Nanobody substitutions against a nucleotidyltransferase domain

A valine on a helix is the landmark of this site, with a histidine just before it and an arginine one turn beyond. The target is a nucleotidyltransferase domain-containing protein from Pseudomonadota, and the binder is a 123-residue nanobody. All structures and binding effects described here are computed, not measured.

Target sequence: MSLEPALSRLKALEGNLRAQGVSSLRLFGSQARNEGGPASDIDVMFDIAPDARFSLFDQARIARQLSELLGAKVDLVPRRSLHPVVKARAEAESITIFG

Starting nanobody: QVQLQESGGGLVQPGGSLRLSCAASGDFSSLYGVGWYRQAPGHQRELVAVKYDNGITTYTESVKGRFTISRDNARKMVYLQMNSLKPEDTAVYYCNAVRLPGYYRYSDAYSYWGQGTQVTVSS

Computed backbone of the complex, before any changes:
Amino acid sequence: MSLEPALSRLKALEGNLRAQGVSSLRLFGSQARNEGGPASDIDVMFDIAPDARFSLFDQARIARQLSELLGAKVDLVPRRSLHPVVKARAEAESITIFG
Amino acid sequence: QVQLQESGGGLVQPGGSLRLSCAASGDFSSLYGVGWYRQAPGHQRELVAVKYDNGITTYTESVKGRFTISRDNARKMVYLQMNSLKPEDTAVYYCNAVRLPGYYRYSDAYSYWGQGTQVTVSS
């Protein structure tokens, strides 16, 4: 899937994702750098709302939801859990969807 | 399978300069990033500078304009040029290499570490 349809579909899901405790969503990695091939995973990082009760089950459910929406494997990662070297680049290159 | 060995630390006056070197052995290709961390007594280890596989560099704010990271792939070396040193830069500096396991799973990034080299900036 090309970048623009993916961004549009993710943006349309903002209300649903916020209701599930997601306060921000950003695309990062090779797709955000426009270096991804057709087989590349779609890397997405997110923040959890301060008052949300958010579990690994919620994360897995959302990752599946996004993969189905985009027709491609989505690697969904909490921004707070990224390796510092990965986070520094991810934040510099990310494309904000919402938040 | 990368081994890292730092050198070039020492005692220096405020305003002075040092160049840290990191010699890598093993598989230096395909690293996501190479860089430097530092740890002062009583503080957590902090990321200082990174040079990524696409050539982009990042620096923590307190060293921007003073420190420069570079990489020599032929010699498998990573350097940190540190200028205008301040007492606050006193720390053990660690060379770091980061690899992503297959298919670039960013959540599974892992590090290789050197043993560290002491930098002391005394007033």

Numbering is sequential along each chain, without an antibody scheme, and residues belong to the binder unless assigned to the target. At the start, Tyr32 in CDR1, framework Tyr37 and Leu47, Val50 and Tyr52 in CDR2, and Val98 in CDR3 surround target Val85. Asp53 pairs with target Arg89, while CDR3 also meets target His83 and a patch around target Phe28 and Asp43. Each round modifies the working design, the best one so far.

Round 1. Compared with the starting design, the binder carrying p.Tyr106Pro shows a predicted loss of affinity. Tyr106 in CDR3 lies against target Phe28, Gly29, Asp43 and Val86, whereas the variant cannot be placed reliably. Proline removes the aromatic ring and restricts the backbone, and either may be costly in this setting.

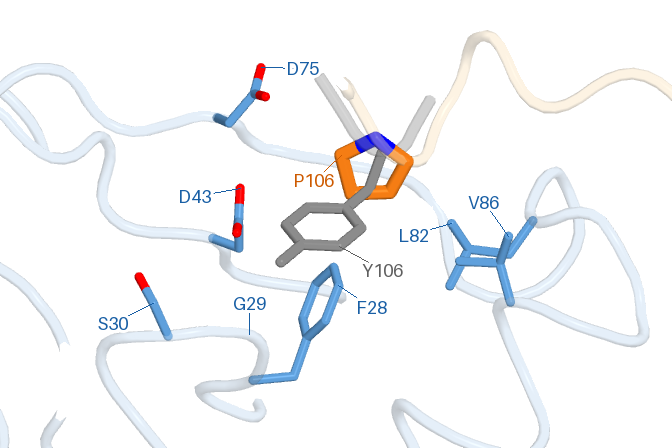
The p.Tyr106Pro site, with the old side chain gray, the new one orange, and target residues including Phe28, Asp43 and Val86 blue. Each close-up shows one of several predicted models, with close polar atoms joined by dashes; a bond that most other predictions lack is treated as absent in the text.

Round 2. Consider p.Tyr32Leu, which is predicted to hurt binding badly. The CDR1 tyrosine spans target Val85, Val86 and Arg89, and no dependable pose emerges with leucine. A shorter, branched side chain probably cannot cover the helix as the flat ring does.

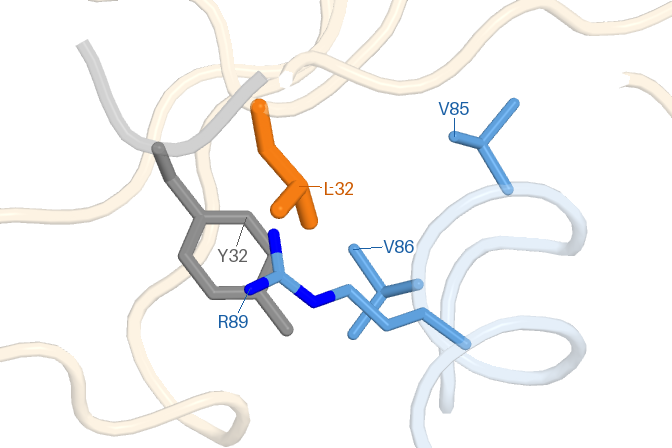
The p.Tyr32Leu site beside target Val85, Val86 and Arg89.

Round 3. For p.Arg105Tyr + p.Tyr106Pro, the computed call is weakened binding. Arg105 in CDR3 has no stable target contact to lose, but the Tyr106 ring is again removed and the binder's position is uncertain. A tyrosine next door apparently does not suffice to replace it.

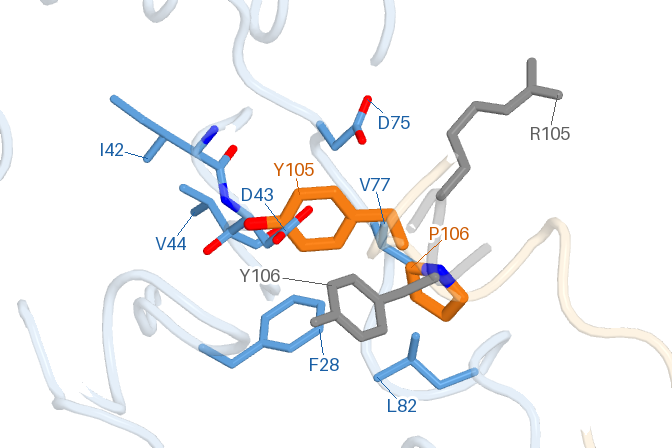
An overlay of p.Arg105Tyr + p.Tyr106Pro near target Phe28, Asp43, Asp75 and Val77.

Round 4. In a word, the prediction for p.Tyr110Asp is worse. Tyr110 in CDR3 makes no consistent contact with the target, yet the variant has no reliable pose. The contacts do not explain this loss.

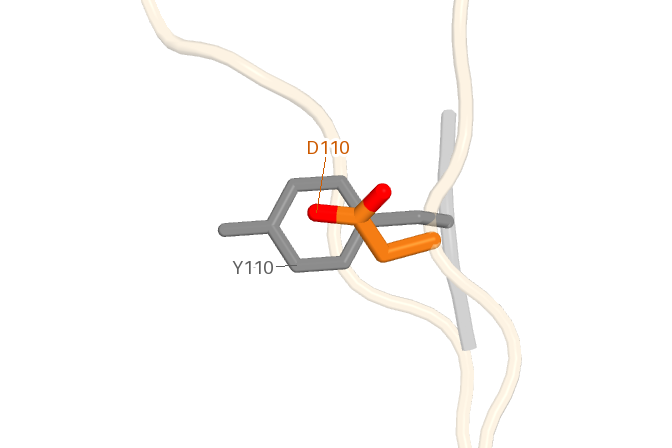
The p.Tyr110Asp site, with no target residue close enough to draw.

Round 5. Following p.Asp53Arg + p.Tyr106Arg, the modelled complex shows severely impaired binding. The Asp53 salt bridge to target Arg89 and the Tyr106 ring both go, and no trustworthy pose remains. Repulsion between Arg53 and target Arg89 is plausible, but the two substitutions cannot be separated.

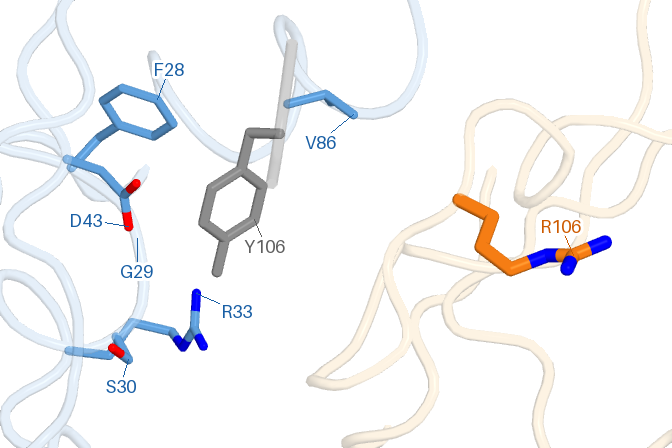
An overlay of p.Tyr106Arg near target Phe28, Arg33, Asp43 and Val86.

Round 6. Against the working design, the binder carrying p.Tyr52Phe + p.Asn54Gln shows a large predicted loss of affinity. In CDR2, Tyr52 rests on target Val85 and Arg89 and hydrogen-bonds to their backbone, while Asn54 only grazes that arginine. The variant cannot be placed with confidence. The missing tyrosine hydroxyl is a reasonable suspect, though Gln54 may contribute.

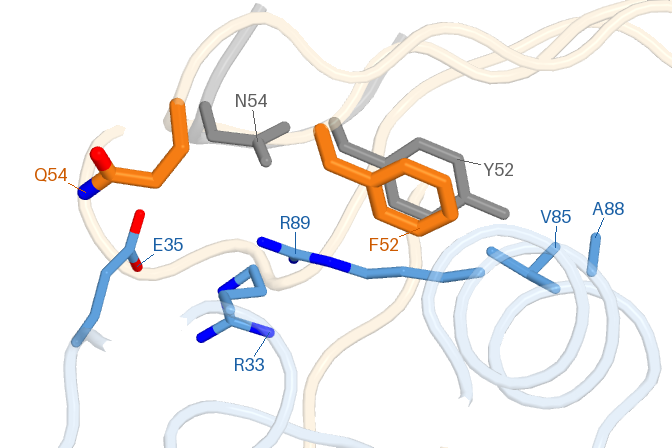
The p.Tyr52Phe + p.Asn54Gln sites beside target Val85, Ala88 and Arg89.

Round 7. Take p.Asn54Glu + p.Tyr110Asp, which leaves predicted binding about the same. Glu54 turns a glancing contact with target Arg89 into a salt bridge, and Asp110 has no steady partner. Tyr106 adds a hydrogen bond to target Asp43 and packing against target Leu82. Since Asp110 alone is unfavorable, Glu54 appears to offset its cost. The starting sequence remains the working design.

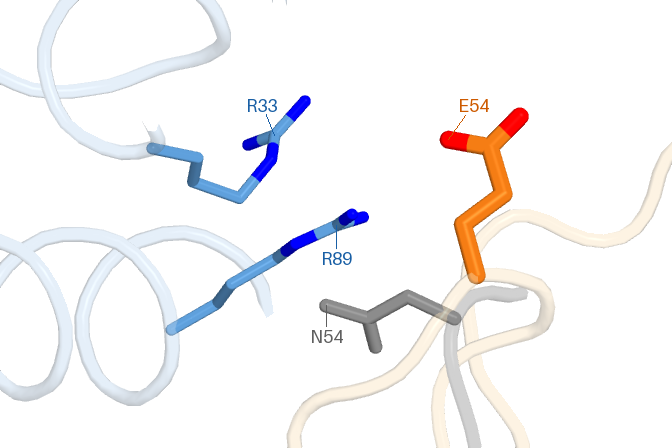
The p.Asn54Glu site beside target Arg33 and Arg89.

Round 8. For p.Tyr106Pro + p.Ser111Asp, the computed call is improved binding. Pro106 trades the tyrosine's contacts for target Leu82, and Asp111 in CDR3 keeps serine's hydrogen bond to target His83. Tyr104 now reaches target Asp43, and Thr58 meets target Ala88. Proline alone loses in round 1, so Asp111 makes the difference here, perhaps because a carboxylate holds the histidine more firmly while the loop rearranges. Both substitutions are carried forward.

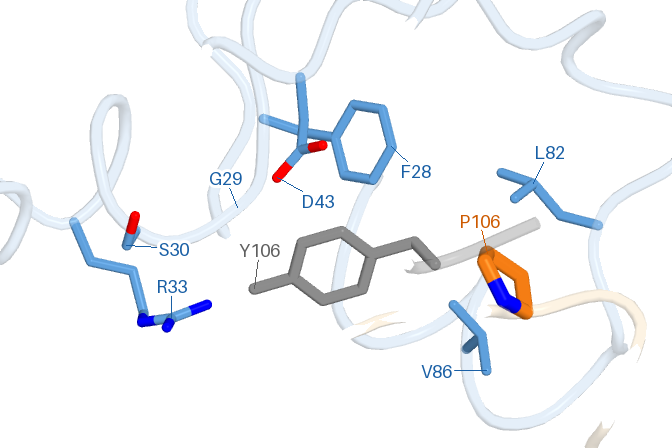
The p.Tyr106Pro site near target Phe28, Asp43, Leu82 and Val86.

Round 9. The one-word prediction for p.Tyr103Gly is better. Neither residue at this CDR3 position contacts the target steadily, but neighboring Tyr104 gains a backbone-to-backbone hydrogen bond with target His83. Glycine's flexibility may let the two main chains align. Gly103 joins the working design.

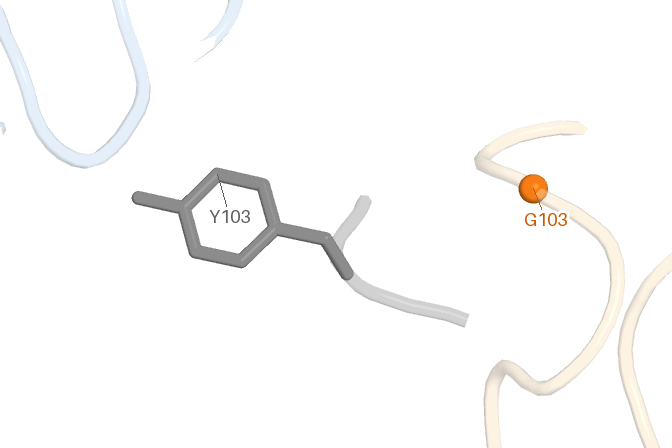
An overlay of p.Tyr103Gly, with no target residue close enough to draw.

Round 10. Following p.Asn54Asp, the modelled complex shows essentially unchanged binding. Asn54 brushes target Arg33, Glu35, Arg89 and Glu93, whereas aspartate forms a salt bridge with target Arg89. The nearby glutamates or the cost of shedding water may cancel the benefit, and the substitution is not kept.

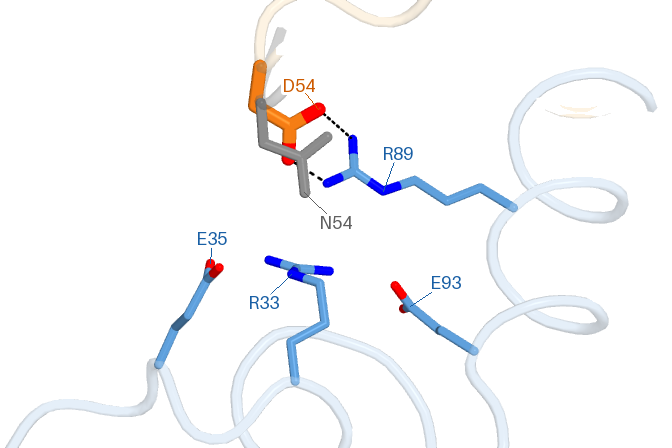
The p.Asn54Asp site among target Arg33, Glu35, Arg89 and Glu93.

Round 11. Relative to the working design, the binder carrying p.Asp53Tyr shows lower predicted affinity. Tyrosine hydrogen-bonds to target Arg89 and lies against it, but the salt bridge is gone and Tyr32 loses touch with that arginine. A neutral ring seems a poor exchange for a complementary charge.

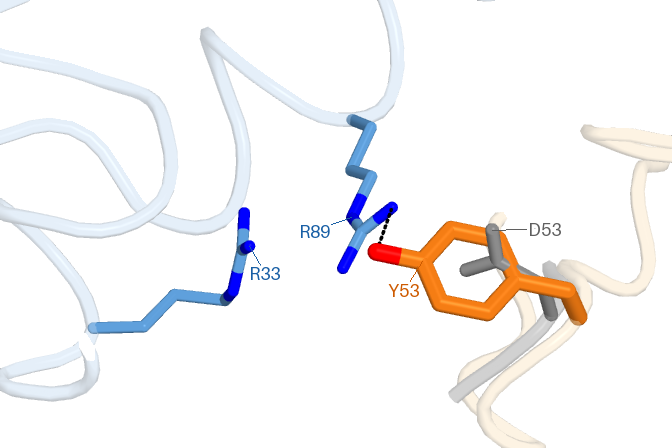
The p.Asp53Tyr site beside target Arg33 and Arg89.

Round 12. Consider p.Tyr32Thr + p.Val50Ala, which is expected to hurt binding severely. Both original residues press against target Val85, with Tyr32 also covering target Val86 and Arg89, and the variant finds no dependable pose. Shrinking both probably leaves the target valine poorly enclosed, though their separate shares are unknown.

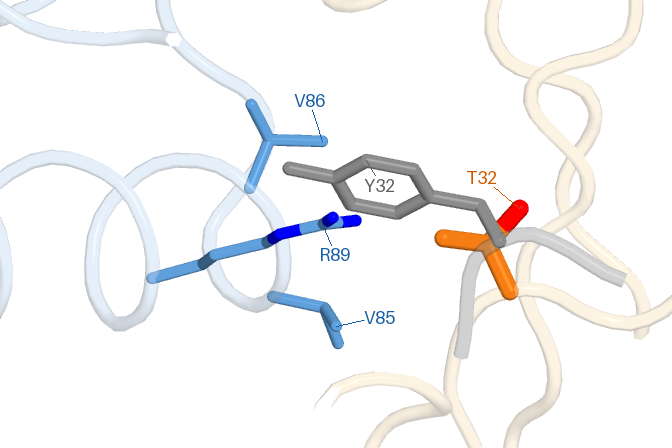
The p.Tyr32Thr site beside target Val85, Val86 and Arg89.

Round 13. For p.Asn54Asp + p.Arg105Tyr, the computed call is stronger binding. Asp54 again pairs with target Arg89. Where Arg105 only skims target Ser81 and His83, Tyr105 settles against target Val77 and Ser81. Tyr104 gains packing on target Asp75 and Val77 and a hydrogen bond to that aspartate, although Tyr32, Tyr37 and Leu100 give up some helix contact. Since Asp54 alone is neutral, the gain points to Tyr105, possibly in cooperation with it. Both are carried forward.

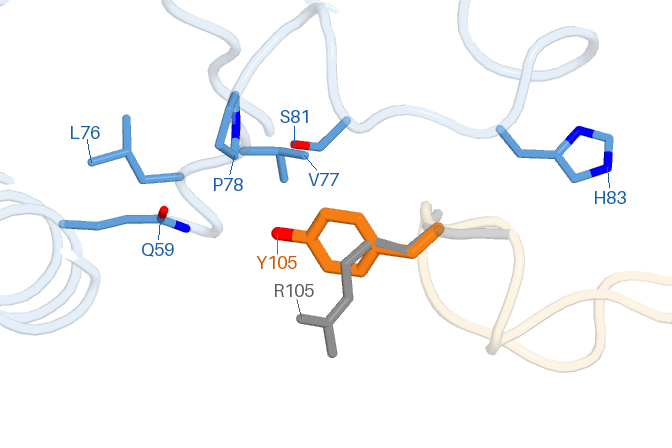
The p.Arg105Tyr site near target Val77, Pro78, Ser81 and His83.

Round 14. In brief, the prediction for p.Tyr52Trp + p.Pro106Leu is much worse. Trp52 adds contact with target Ala88 and keeps the hydrogen bond to the backbone of target Val85, but loses the one to target Arg89. Position 106 moves from target His83 to target Val77. The pose shifts, and Tyr104 loses its packing on target Phe28 and its bond to target Asp43, while Tyr105 moves onto target Phe28, Gly29 and Val86. Either larger side chain could be responsible.

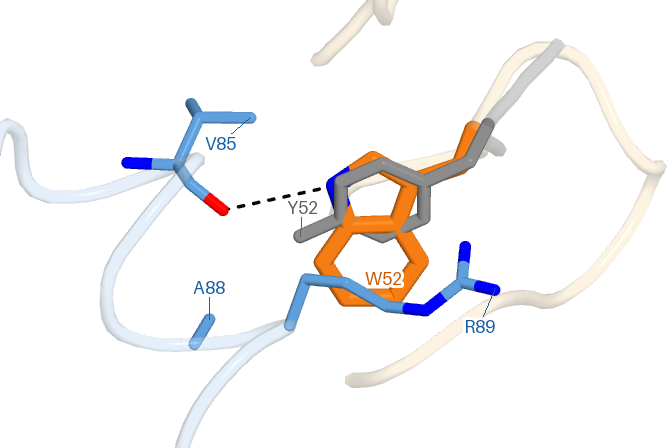
The p.Tyr52Trp site beside target Val85, Ala88 and Arg89.

Round 15. Following p.Tyr32Phe + p.Ala109Thr, the modelled complex shows impaired binding. Phe32 retains target Val85 and Val86 and adds target Arg89, while Thr109 in CDR3 touches target His83 as alanine does. Other helix contacts appear too, but Tyr104 loses its hydrogen bonds to target Asp43 and Asp75. That loss may outweigh the extra packing, whichever substitution causes it.

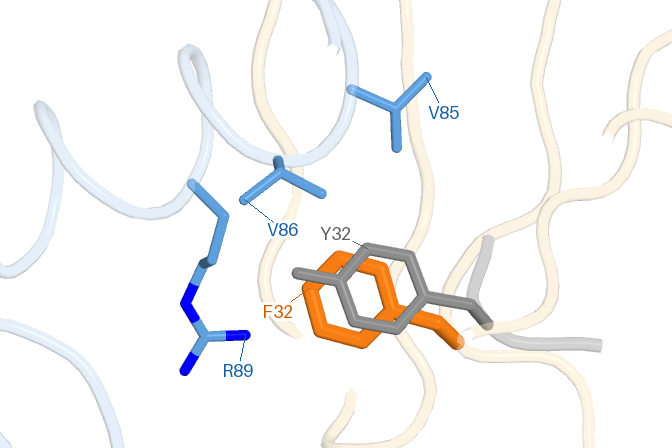
The p.Tyr32Phe site beside target Val85, Val86 and Arg89.

Round 16. Compared with the working design, the binder carrying p.Tyr32Phe + p.Pro106Ser shows reduced predicted affinity. Phe32 stays on both target valines, and Ser106 stays on target His83 while adding a main-chain hydrogen bond with target Ser81. However, Thr58 leaves target Ala88 and Tyr104 again leaves target Asp75. Phe32 is common to this loss and the previous one, but neither round isolates it.

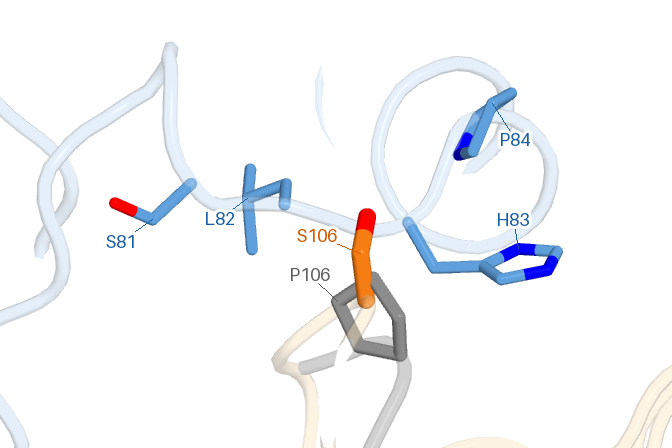
The p.Pro106Ser site beside target Ser81, Leu82, His83 and Pro84.

Round 17. Take p.Val98Leu, which is predicted to hurt binding. Leucine touches target His83 and Val85 just as valine does, but Ala109 loses that histidine and Tyr104 loses target Asp75. The longer side chain may nudge CDR3 out of position, despite added helix contacts from Tyr37 and Tyr104.

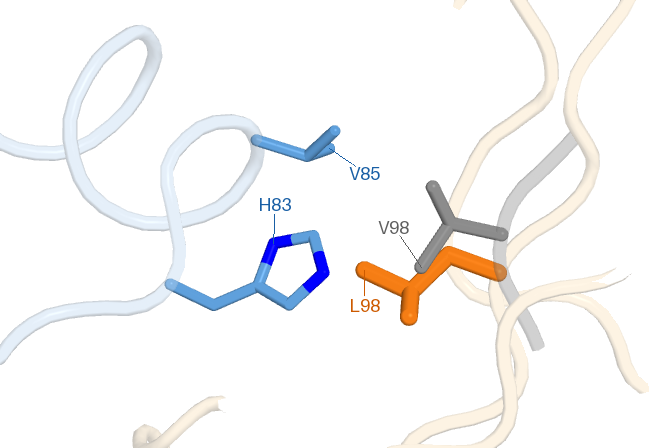
The p.Val98Leu site beside target His83 and Val85.

Round 18. For p.Tyr104Arg, the computed call is weakened binding. Arginine forms salt bridges with target Asp41, Asp43 and Asp75. Tyrosine already hydrogen-bonds to the latter two, and also covers target Phe28, Val77 and Leu82 and bonds through its backbone to target His83. Charge pairing alone seems insufficient on a patch that is both acidic and hydrophobic.

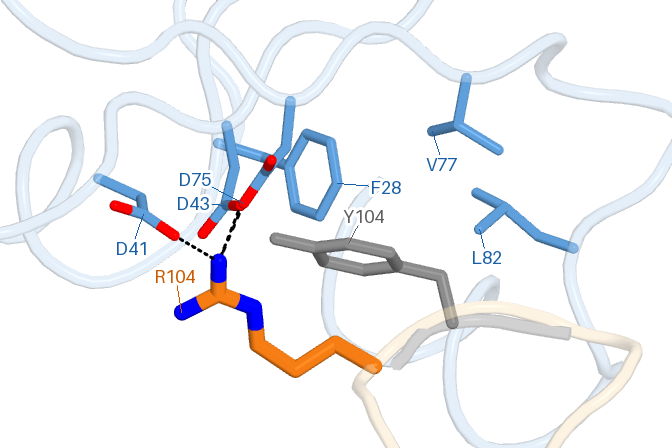
The p.Tyr104Arg site among target Phe28, Asp41, Asp43, Asp75, Val77 and Leu82.

Round 19. In a word, the prediction for p.Tyr104Gly + p.Tyr105Arg is worse. Gly104 keeps none of the tyrosine's stable contacts. Arg105 exchanges target Val77 and Ser81 for packing and a salt bridge with target Asp75, and Pro106 moves from target His83 to target Phe28. The new ion pair apparently cannot repay the combined loss of both rings.

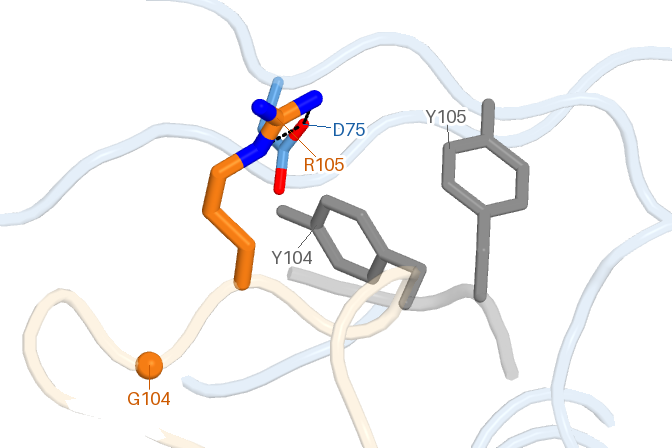
An overlay of p.Tyr104Gly + p.Tyr105Arg beside target Asp75.

The best design overall comes from round 13 and carries p.Asn54Asp + p.Tyr103Gly + p.Arg105Tyr + p.Tyr106Pro + p.Ser111Asp. It is predicted to bind far better than the start, with moderate confidence in the modelled interface.

Final nanobody: QVQLQESGGGLVQPGGSLRLSCAASGDFSSLYGVGWYRQAPGHQRELVAVKYDDGITTYTESVKGRFTISRDNARKMVYLQMNSLKPEDTAVYYCNAVRLPGGYYPSDAYDYWGQGTQVTVSS

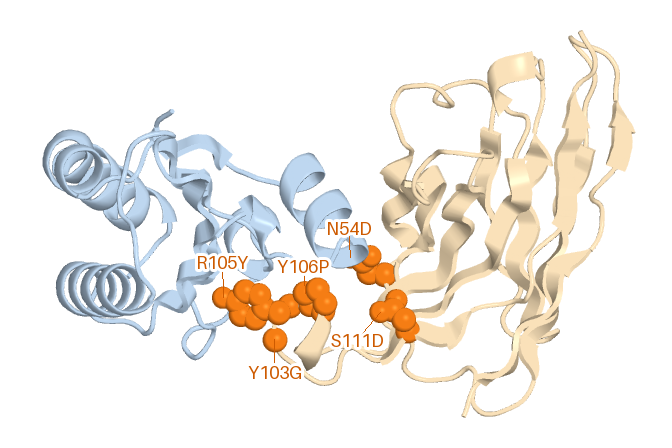
The whole final complex, with the target pale blue, the binder pale orange, and side chains that differ from the start as orange spheres.

On this target, the predictions favor a close-fitting enclosure for target Val85, built from Tyr32, Leu47, Val50, Tyr52 and Val98. Tyrosine is the preferred residue at 32 and 52, where it offers a flat ring and, at 52, hydrogen bonds to the target backbone. Target Arg89 calls for an acid at 53, while a second acid at 54 is accommodated but neutral alone.

In CDR3, the predictions favor Tyr104 across the mixed patch of target Phe28, Asp43, Asp75, Val77 and Leu82, with aromatic Tyr105 beside it and flexible Gly103 before it. Compact Pro106 and Ala109 and hydrogen-bonding Asp111 gather around target His83, with the proline favored only in designs that also have Asp111.

The models argue against a smaller, nonaromatic residue at 32, extra bulk at 98, removing the charge at 53, and trading the CDR3 rings for salt bridges. Replacements at 52 also warrant caution, although they are tested only in pairs. Any new substitution is worth checking for its effect on Tyr104, since several variants with weaker predicted binding keep their local contacts while loosening its hold on the target aspartates.